Mutations in a minibinder against tRNA-dihydrouridine synthase

The binder covered two neighbouring surfaces of a Eubacteriales tRNA-dihydrouridine synthase: a pocket lined by loops, and a helical face where aromatic side chains and a cysteine lay among charged residues. Structures and binding outcomes alike were predicted from modelled interfaces, and none was measured.

Target sequence: MKYYLAPLEGITTYIYRRAYHTHYRPMEKYFTPFLVPHTKKDFNTREKNDILPEHNPDMYLVPQILANDAKGFLDTVEKLKMYGYDEVNLNLGCPSKTVVSKGRGSGFLIHTEKLERFLDEIYAKADVKISIKTRIGKYDADEWGQLLDIYNKYPVEELIVHPRVQQQFYKGHPDLDAFADAVKECRHPLCYNGDIFTVEDMERLKKRFPEISCVMLGRGILRNPELTDIIESGGGRIDVKKLRAFHDQIFQDYQEVSSGDKNVLFKMKELWCYLGTLFQDKEKQLKKIRKAEKLDRYEVAVEEILYF

Starting binder, 75 residues: MTFKEQLKELLKVIKENGLGDVLEEIKDEFGYDDLIMILYVFYFFFGDDLEKMSSEEIRKKLEELKERMLKNGEY

Here is the predicted structure of the unmutated complex.
């Protein structure tokens, strides 16, 4: 089974990806949080930190682009080529209202004529591999057949499918019948994305799709960084020593680049919102993490919860 | 204070500030289980400051968090 780490805006930064790749089973691919095209000649500092090769050692990193105009997409590809990238990922999946209202992400999927013209131009002109991360439509799963026909016209490097429509956001469940249509009719390599949090979720997916070879994991990894190891081994208790080493690398790396201790603590507390789901029996210790306002108090609180 | 107690405190504050419409919107976009996660994240960052926040500030922060999690939700 191939595993990809999903791009999660503001969370899967180079600091997170580097620590994950060091301490856990390496992912086959990593993705940046999406890049929105802009007119400046180079990426801003935050964008540059995510894509610099020296910040992403020993991993296959694919920059993700959120665009609905070919010029903006192609200009961004030219910038990325200067950093050595030969694959980019087109975001046609993001369901957020601010993205969709601009006809981007999964909001682009209803505009099929514009989408075809866009894909015509980027696949004709981009001198890089282009993979796509897509939802199955904007309003209804009946849109999926036409989208699959469109994608089949182009040399898509890989199709990563989250089988929900935009209007669902994250409500309900992924439509496995829609994914089955892609398994049958898609001419490109496929990757499944959506609602894999547990070994049981993965077992249900494999039972329905016995030949599935690639999945993309997001929130499941944020909640439990060992998820892929647990899937491959068939279960086990959390390795607290490994989790501590993973945590400590992220903590140290944020201290080196953040403008102050409060910013470091904010980033670490954001991760603990997800990691805390592993420690629901340790509410007192989680409260100490939440309330820590100084690095030394934070470290004491972490020692009390991640002891070995 | 337990997570259940934290959730009850937050829901009381949201209702007292007339923000039930935001809760319903989050529920319609994420479902019940993800609503609970969003409220947990909100309480984690802002729970100690709720008494100092205006209704407008609470609404703005809830809506910002909701949008952030929609963008993070390529799960």
């Amino acid at each position: 089974m191939k595993y990809y780490l999903a791009p999660l805006e503001g969370i899967t930064t180079y600091i997170y990806r580097r620590a994950y790749h060091t301490h856990y089973r390496p992912m086959e691919k990593y993705f940046t949080p999406f890049l929105v095209p802009h007119t400046k000649k180079d990426f801003n500092t935050r964008e540059k930190n995510d894509i610099l090769p020296e910040h992403n050692p020993d991993m296959y990193l694919v920059p993700q682009i959120l665009a609905n105009d070919a010029k903006g997409f192609l200009d961004t590809v030219e910038k990325l080529k200067m950093y050595g990238y030969d694959e980019v990922n087109l975001n046609l999946g993001c369901p957020s209202k601010t993205v969709v209202s601009k006809g981007r992400g999964s909001g682009f999927l209803i505009h099929t004529e514009k989408l075809e013209r866009f894909l015509d131009e980027i696949y004709a002109k981009a001198d890089v591999k282009i993979s796509i991360k897509t939802r199955i439509g904007k309003y209804d799963a009946d849109e999926w057949g036409q989208l699959l026909d469109i994608y089949n016209k182009y040399p898509v490097e890989e199709l990563i499918v989250h089988p929900r429509v935009q209007q669902q956001f994250y409500k309900g469940h992924p439509d496995l019948d829609a994914f089955a249509d892609a398994v049958k009719e898609c001419r490109h390599p496929l990757c499944y994305n959506g609602d894999i949090f547990t070994v049981e979720d993965m077992e249900r997916l494999k039972k329905r799709f016995p030949e599935i070879s690639c999945v993309m994991l997001g929130r499941g990894i944020l909640r439990n960084p060992e998820l892929t190891d647990i899937i491959e081994s068939g279960g086990g208790r959390i390795d607290v020593k490994k989790l501590r080493a993973f945590h400590d690398q992220i903590f140290q790396d944020y201290q080196e680049v953040s403008s102050g201790d409060k910013n470091v603590l904010f980033k670490m507390k954001e991760l603990w919102c997800y990691l805390g789901t592993l420690f629901q029996d340790k509410e007192k210790q989680l409260k100490k993490i939440r309330k820590a306002e100084k690095l030394d108090r934070y470290e004491v609180a972490v020692e009390e919860i991640l002891y070995f | 204070m337990t997570f259940k107690e934290q959730l009850k405190e937050l829901l009381k504050v949201i209702k007292e500030n007339g923000l039930g419409d935001v809760l319903e919107e989050i529920k319609d976009e994420f479902g019940y289980d993800d609503l609970i996660m969003i409220l947990y994240v909100f309480y984690f960052f802002f729970g100690d400051d709720l008494e100092k926040m205006s209704s407008e500030e609470i609404r703005k922060k809830l809506e910002e968090l909701k949008e952030r999690m929609l963008k993070n939700g390529e799960y």

The binder's third helix lay against the helical face, around target Cys273. Its fourth helix and tail reached into the pocket, and the end of its second helix met the target loop carrying Tyr170.

The first step put phenylalanine in place of Tyr43, arginine in place of Glu67 and leucine in place of Tyr75. Tyr43 had grazed target Arg290, Glu67 had hydrogen-bonded to target Ser96 and Thr98, and the terminal Tyr75 had rested against target Leu8, Tyr170 and Arg219. The mutations were expected to hurt, so the starting design remained the parent, the best design so far. No reliable pose emerged, though arginine near target Lys97 may have been repelled.

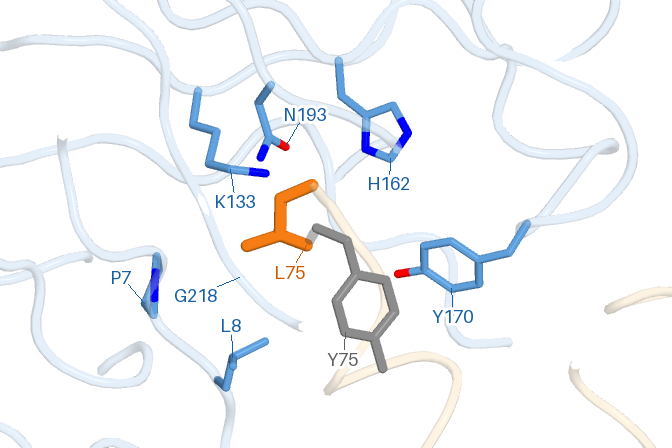
Leucine in place of Tyr75, overlaid on the parent's pose near target Leu8 and Tyr170, with the old side chain gray, the new one orange and target residues blue. Dashes in these pictures mark polar contacts in a single prediction; a bond that most other predictions lack is treated as absent in the text.

Next came glutamate in place of both Asp34 and Asp48, third-helix residues that formed salt bridges with target Arg219 and Lys291, respectively. Predicted binding was about the same, and the parent stayed. Glu34 paired with target Arg219 and Arg223, while Glu48 touched Lys291 without a bridge. Gains and losses may have cancelled.

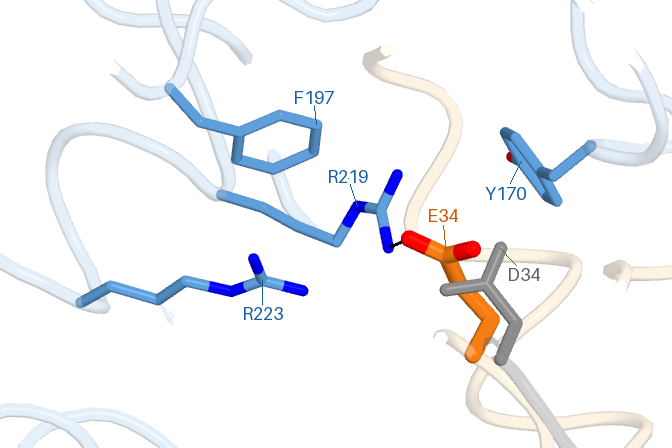
Glutamate in place of Asp34, with target Arg219 and Arg223.

The third step tried tryptophan in place of Glu29, leucine in place of Phe45, glutamate in place of Asp48 and tyrosine in place of Leu70. Glu29 and Asp48 had paired with target lysines, Phe45 had covered target Phe266 and Cys273, and Leu70 had nestled against target Ser96, Phe169 and Tyr170. By the model, this variant was less likely to bind. It could not be placed confidently; two larger rings beside target Phe169 may have caused crowding.

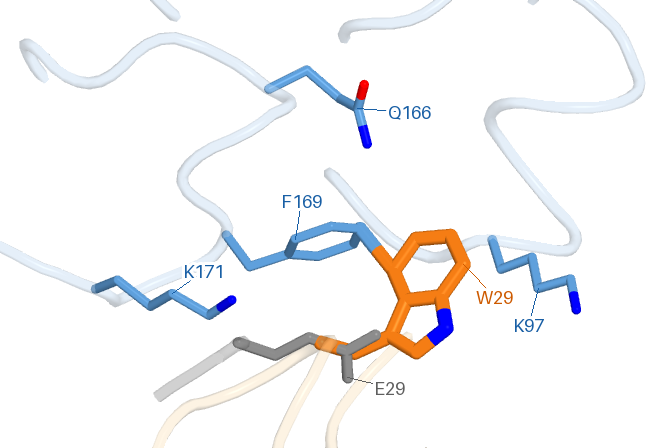
Tryptophan in place of Glu29, with target Lys97 and Phe169.

The fourth step brought glutamine in place of Phe3, proline in place of Glu29, phenylalanine in place of Lys66 and tyrosine in place of Gly73. Phe3's backbone had bonded to target Glu283, and those of Glu29 and Gly73 to target Tyr170, while Lys66 sat near target Lys97. The set was expected to hurt, and its pose was uncertain. Proline lacks an amide hydrogen and tyrosine needs far more room than glycine, so either might have disturbed the backbone bonds.

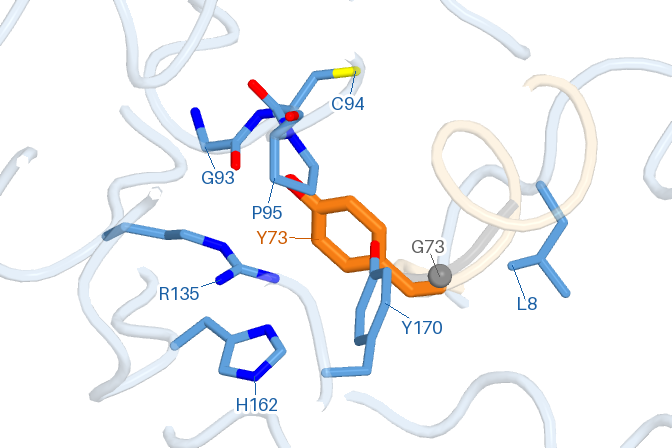
Tyrosine in place of Gly73, overlaid on the parent's pose near target Pro95 and Tyr170.

Tyrosine in place of Phe44 was then paired with tryptophan in place of Glu67. Phe44 had lain against target Lys269, Cys273 and Arg290, and Glu67 against target Lys97 and Thr98. The model judged binding less likely and gave no dependable structure. A buried hydroxyl or a bulky ring at a polar site could have been responsible.

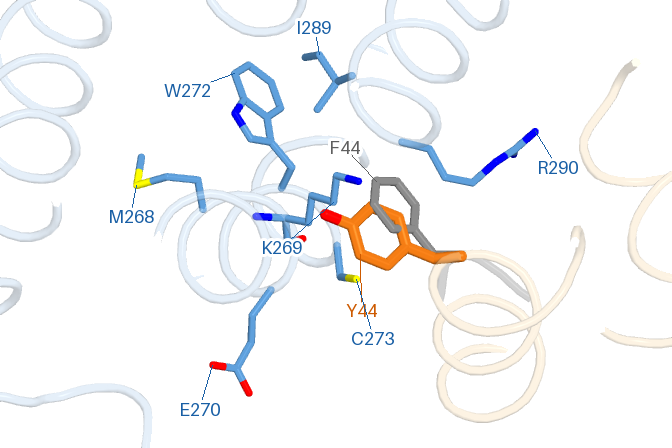
Tyrosine in place of Phe44, overlaid on the parent's pose near target Cys273 and Arg290.

The sixth step used tyrosine in place of Phe30, methionine in place of Phe45 and phenylalanine in place of Met69. Phe30 had touched target Tyr170, Phe45 had sat on the helical face, and Met69 had brushed target Tyr170 and Tyr274. Together they were expected to hurt. With no trustworthy pose, contacts could not explain why.

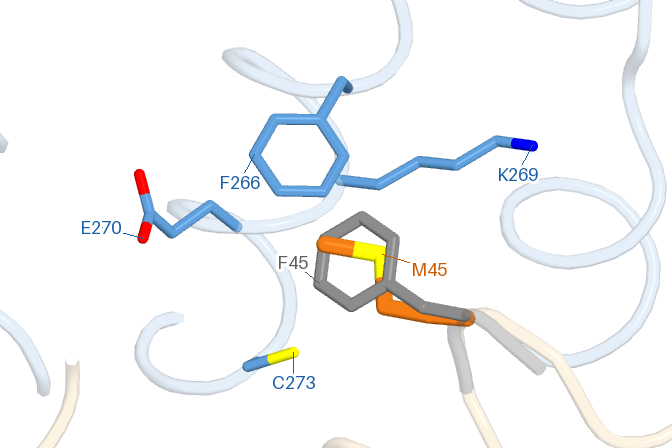
Methionine in place of Phe45, with target Phe266 and Cys273.

Serine in place of Glu29 and valine in place of Tyr40 followed, at positions that had touched target Lys97 and Cys273, respectively. The model saw little difference in binding, and the parent was kept. Ser29 lost the salt bridge but still met target Phe169 and the backbone of Tyr170, while Val40 made no steady contact. Neither the bridge nor the Tyr40 ring appeared essential.

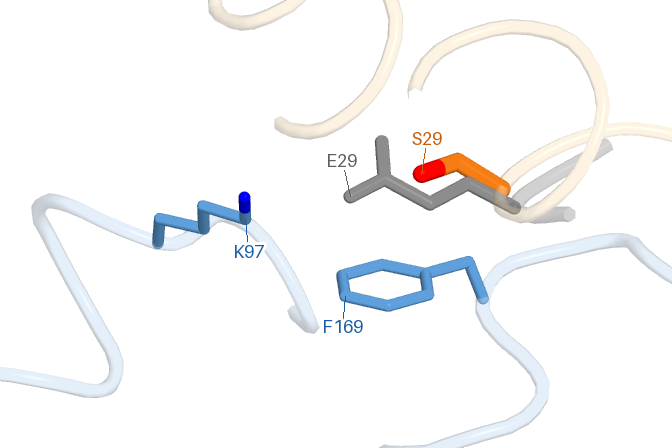
Serine in place of Glu29, with target Lys97 and Phe169.

The eighth step placed tryptophan in place of Glu29, isoleucine in place of Tyr40 and lysine in place of Glu67. Both glutamates had contacted target Lys97, and Tyr40 had leaned on target Cys273. Binding became less likely, by the model, and the pose was unresolved. Removing two acids and adding a positive charge near that target lysine was a plausible cause, as was tryptophan's bulk.

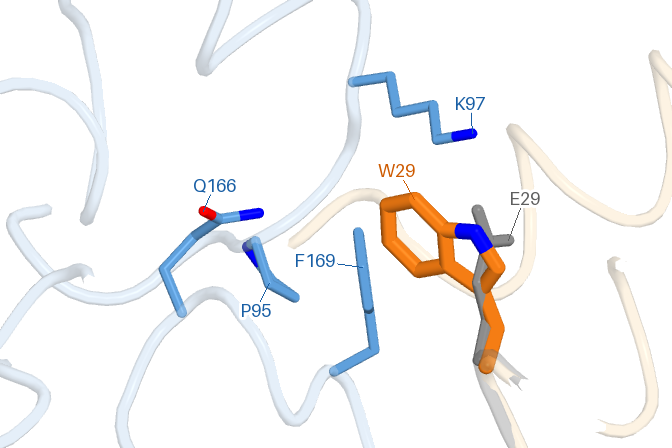
Tryptophan in place of Glu29, overlaid on the parent's pose near target Lys97 and Phe169.

The ninth step put asparagine in place of Glu29 and aspartate in place of Glu74. Glu29 had bridged to target Lys97, while Glu74, in the tail, had bridged to target Lys133 and bonded to the backbone of Cys94. This pair was expected to help, and the variant became the parent. Asn29 kept the backbone bonds to target Tyr170 and Lys171, but Asp74 only skimmed target His162 and Tyr170. Elsewhere, binder Asp34 and Asp48 gained bridges to target Arg223 and Arg290, respectively. The shorter side chains may have let the binder settle differently, though neither could be credited alone.

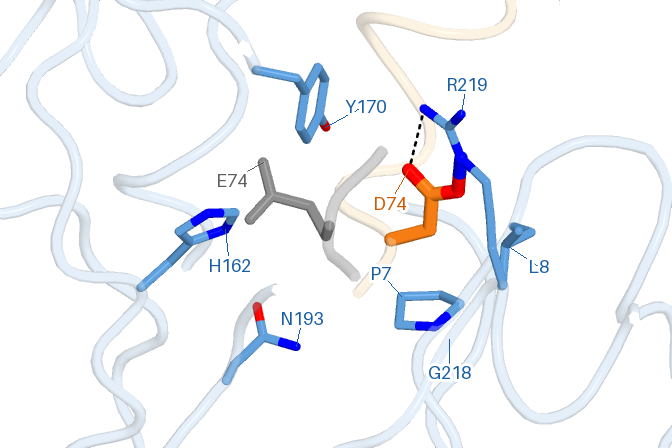
Aspartate in place of Glu74, with target His162, Tyr170 and Asn193.

That parent received tyrosine in place of Phe45, histidine in place of Leu70 and glutamine in place of Gly73. Phe45 had covered target Phe266, and the other two had bonded through their backbones to target Tyr170. By the model, the result was far less likely to bind. No convincing pose was found; added polarity at two packing sites, or bulk in the tail, may have been costly.

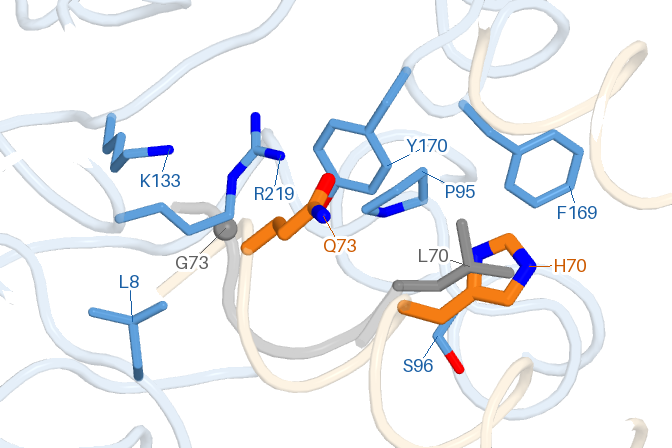
Histidine in place of Leu70 and glutamine in place of Gly73, with target Ser96, Phe169 and Tyr170.

The next step introduced phenylalanine in place of Met37, leucine in place of Phe45 and phenylalanine in place of Tyr75. In the parent, Met37 touched target Cys273, Tyr274 and Thr277; Phe45 touched target Phe266, Lys269, Glu270 and Cys273; and Tyr75 touched target Tyr170 and Arg219. The combination was expected to help greatly and was carried forward. Phe37 met target Tyr274, Leu45 kept the same neighbours, and Phe75 added a backbone bond to target Arg219. Binder Tyr43, Phe44 and Phe46 gained packing against target Arg290, Trp272 and Phe266, respectively, although the bridge to target Arg223 was lost. This suggested a closer fit of the third helix, without showing which mutation produced it.

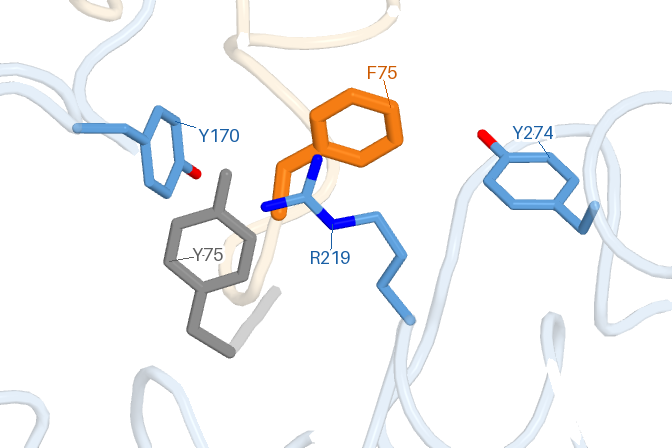
Phenylalanine in place of Tyr75, with the old binder overlaid on the new pose near target Tyr170 and Arg219.

Then came serine in place of Asp34, glutamine in place of Phe44, asparagine in place of Leu45 and isoleucine in place of Phe75. Asp34 and Phe75 had engaged target Arg219, while Phe44 and Leu45 had covered target Cys273. These were expected to hurt badly, and the model could not settle on a pose. Losing both a salt bridge and hydrophobic packing probably contributed.

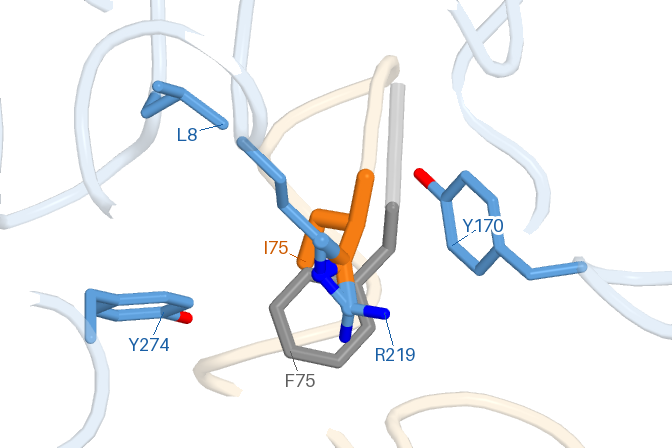
Isoleucine in place of Phe75, with target Tyr170 and Arg219.

The thirteenth step put phenylalanine in place of Tyr40, leucine in place of Phe44 and methionine in place of Leu70. Both rings had touched target Cys273, with Phe44 also reaching Trp272, and Leu70 had adjoined target Phe169. The model made binding far less likely, with no reliable placement. Since all the replacements were hydrophobic, shape seemed to matter as well as polarity.

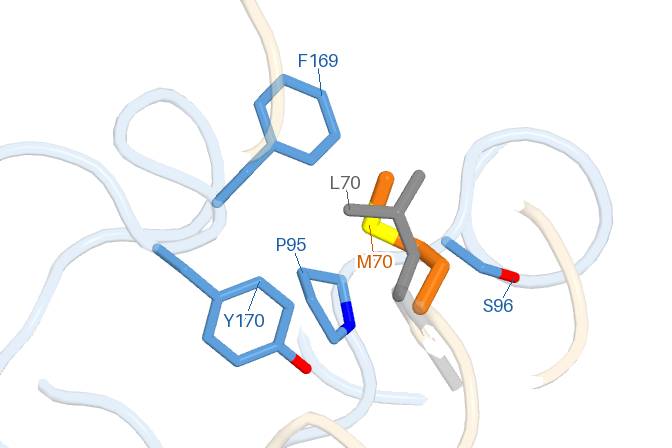
Methionine in place of Leu70, with target Ser96, Phe169 and Tyr170.

Alanine in place of Glu25, tryptophan in place of Phe30 and arginine in place of Phe44 came next. The old residues had met target Lys97, Tyr170 and the patch around Trp272, respectively. The change was expected to hurt. Ala25 lost the salt bridge, and Trp30 still touched target Tyr170. Arg44 paired with target Glu283 but left Lys269 and Trp272 and sat near the positive Arg290. The new bridge may not have repaid the lost contacts and repulsion.

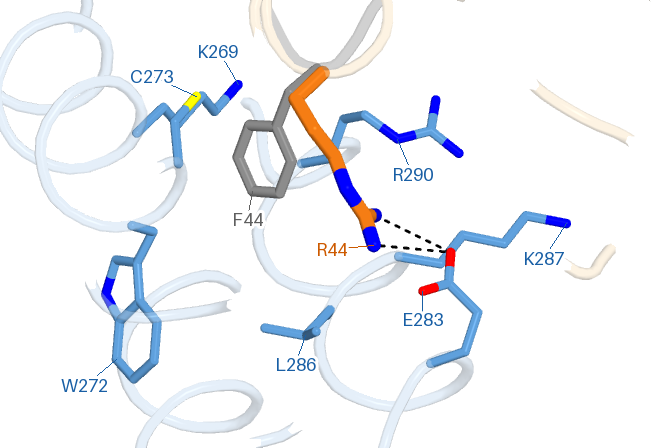
Arginine in place of Phe44, with target Trp272, Glu283 and Arg290.

The fifteenth step brought methionine in place of Gln6, asparagine in place of Asp28, lysine in place of Val41 and arginine in place of Lys71. The first two had grazed target Arg290 and Lys171, respectively; Val41 had touched target Cys273, and Lys71 target Phe34, Cys94 and Ser96. The variant was more likely to bind, by the model, and was kept. Lys41 and Arg71 retained that packing and added salt bridges to target Glu270 and Glu9, respectively. Met6 and Asn28 stayed peripheral, and binder Glu67 lost its bonds to target Ser96 and Thr98. The new charge pairs were the likeliest explanation, though neither was tested alone.

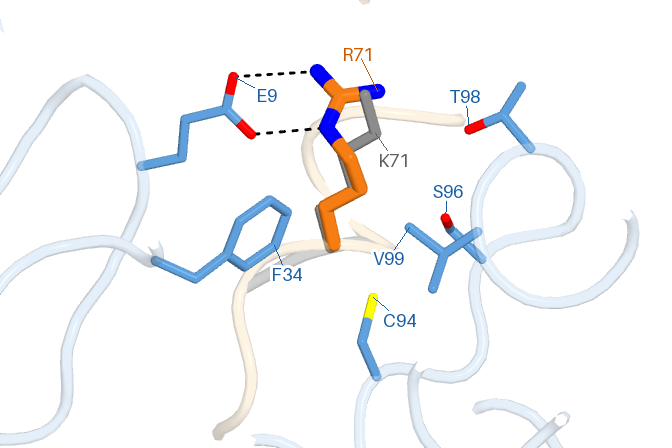
Arginine in place of Lys71, with target Glu9, Phe34 and Ser96.

This design, carrying the mutations of steps nine, eleven and fifteen, was the best overall. By the model, it was far more likely to bind than the start, and its interface was predicted with confidence.

Final binder: MTFKEMLKELLKVIKENGLGDVLEEIKNNFGYDDLIFILYKFYFLFGDDLEKMSSEEIRKKLEELKERMLRNGDF

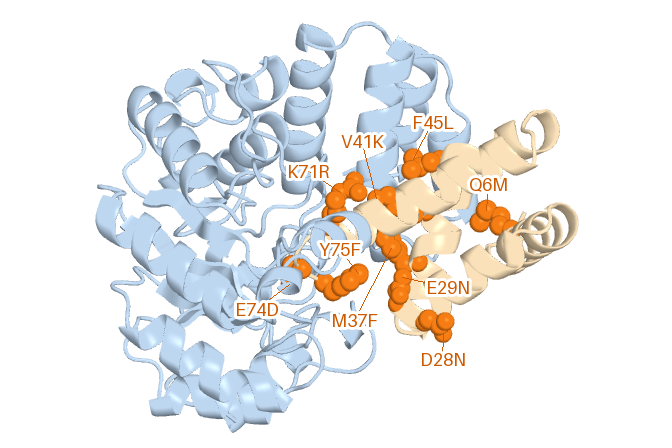
The final complex, with the target pale blue, the binder pale orange and side chains that differ from the start as orange spheres.

On the target's helical face, the predictions favored hydrophobic packing from binder Phe37, Phe44, Leu45 and Phe46. In and around the pocket, they favored binder Leu70 and Phe75 against target Tyr170, glycine at position 73, and a modest polar residue at position 29 that preserved backbone pairing. Matched charges completed the interface: binder Asp34 and Asp48 faced target Arg219 and the Arg290–Lys291 pair, while binder Lys41 and Arg71 faced target glutamates.

The predictions disfavored variants that replaced binder Phe44, Leu70 or Gly73, put tryptophan or proline at position 29, or put a positive or bulky residue at position 67. Each of these mutations came with others, so the cautions applied most firmly to the combinations tried.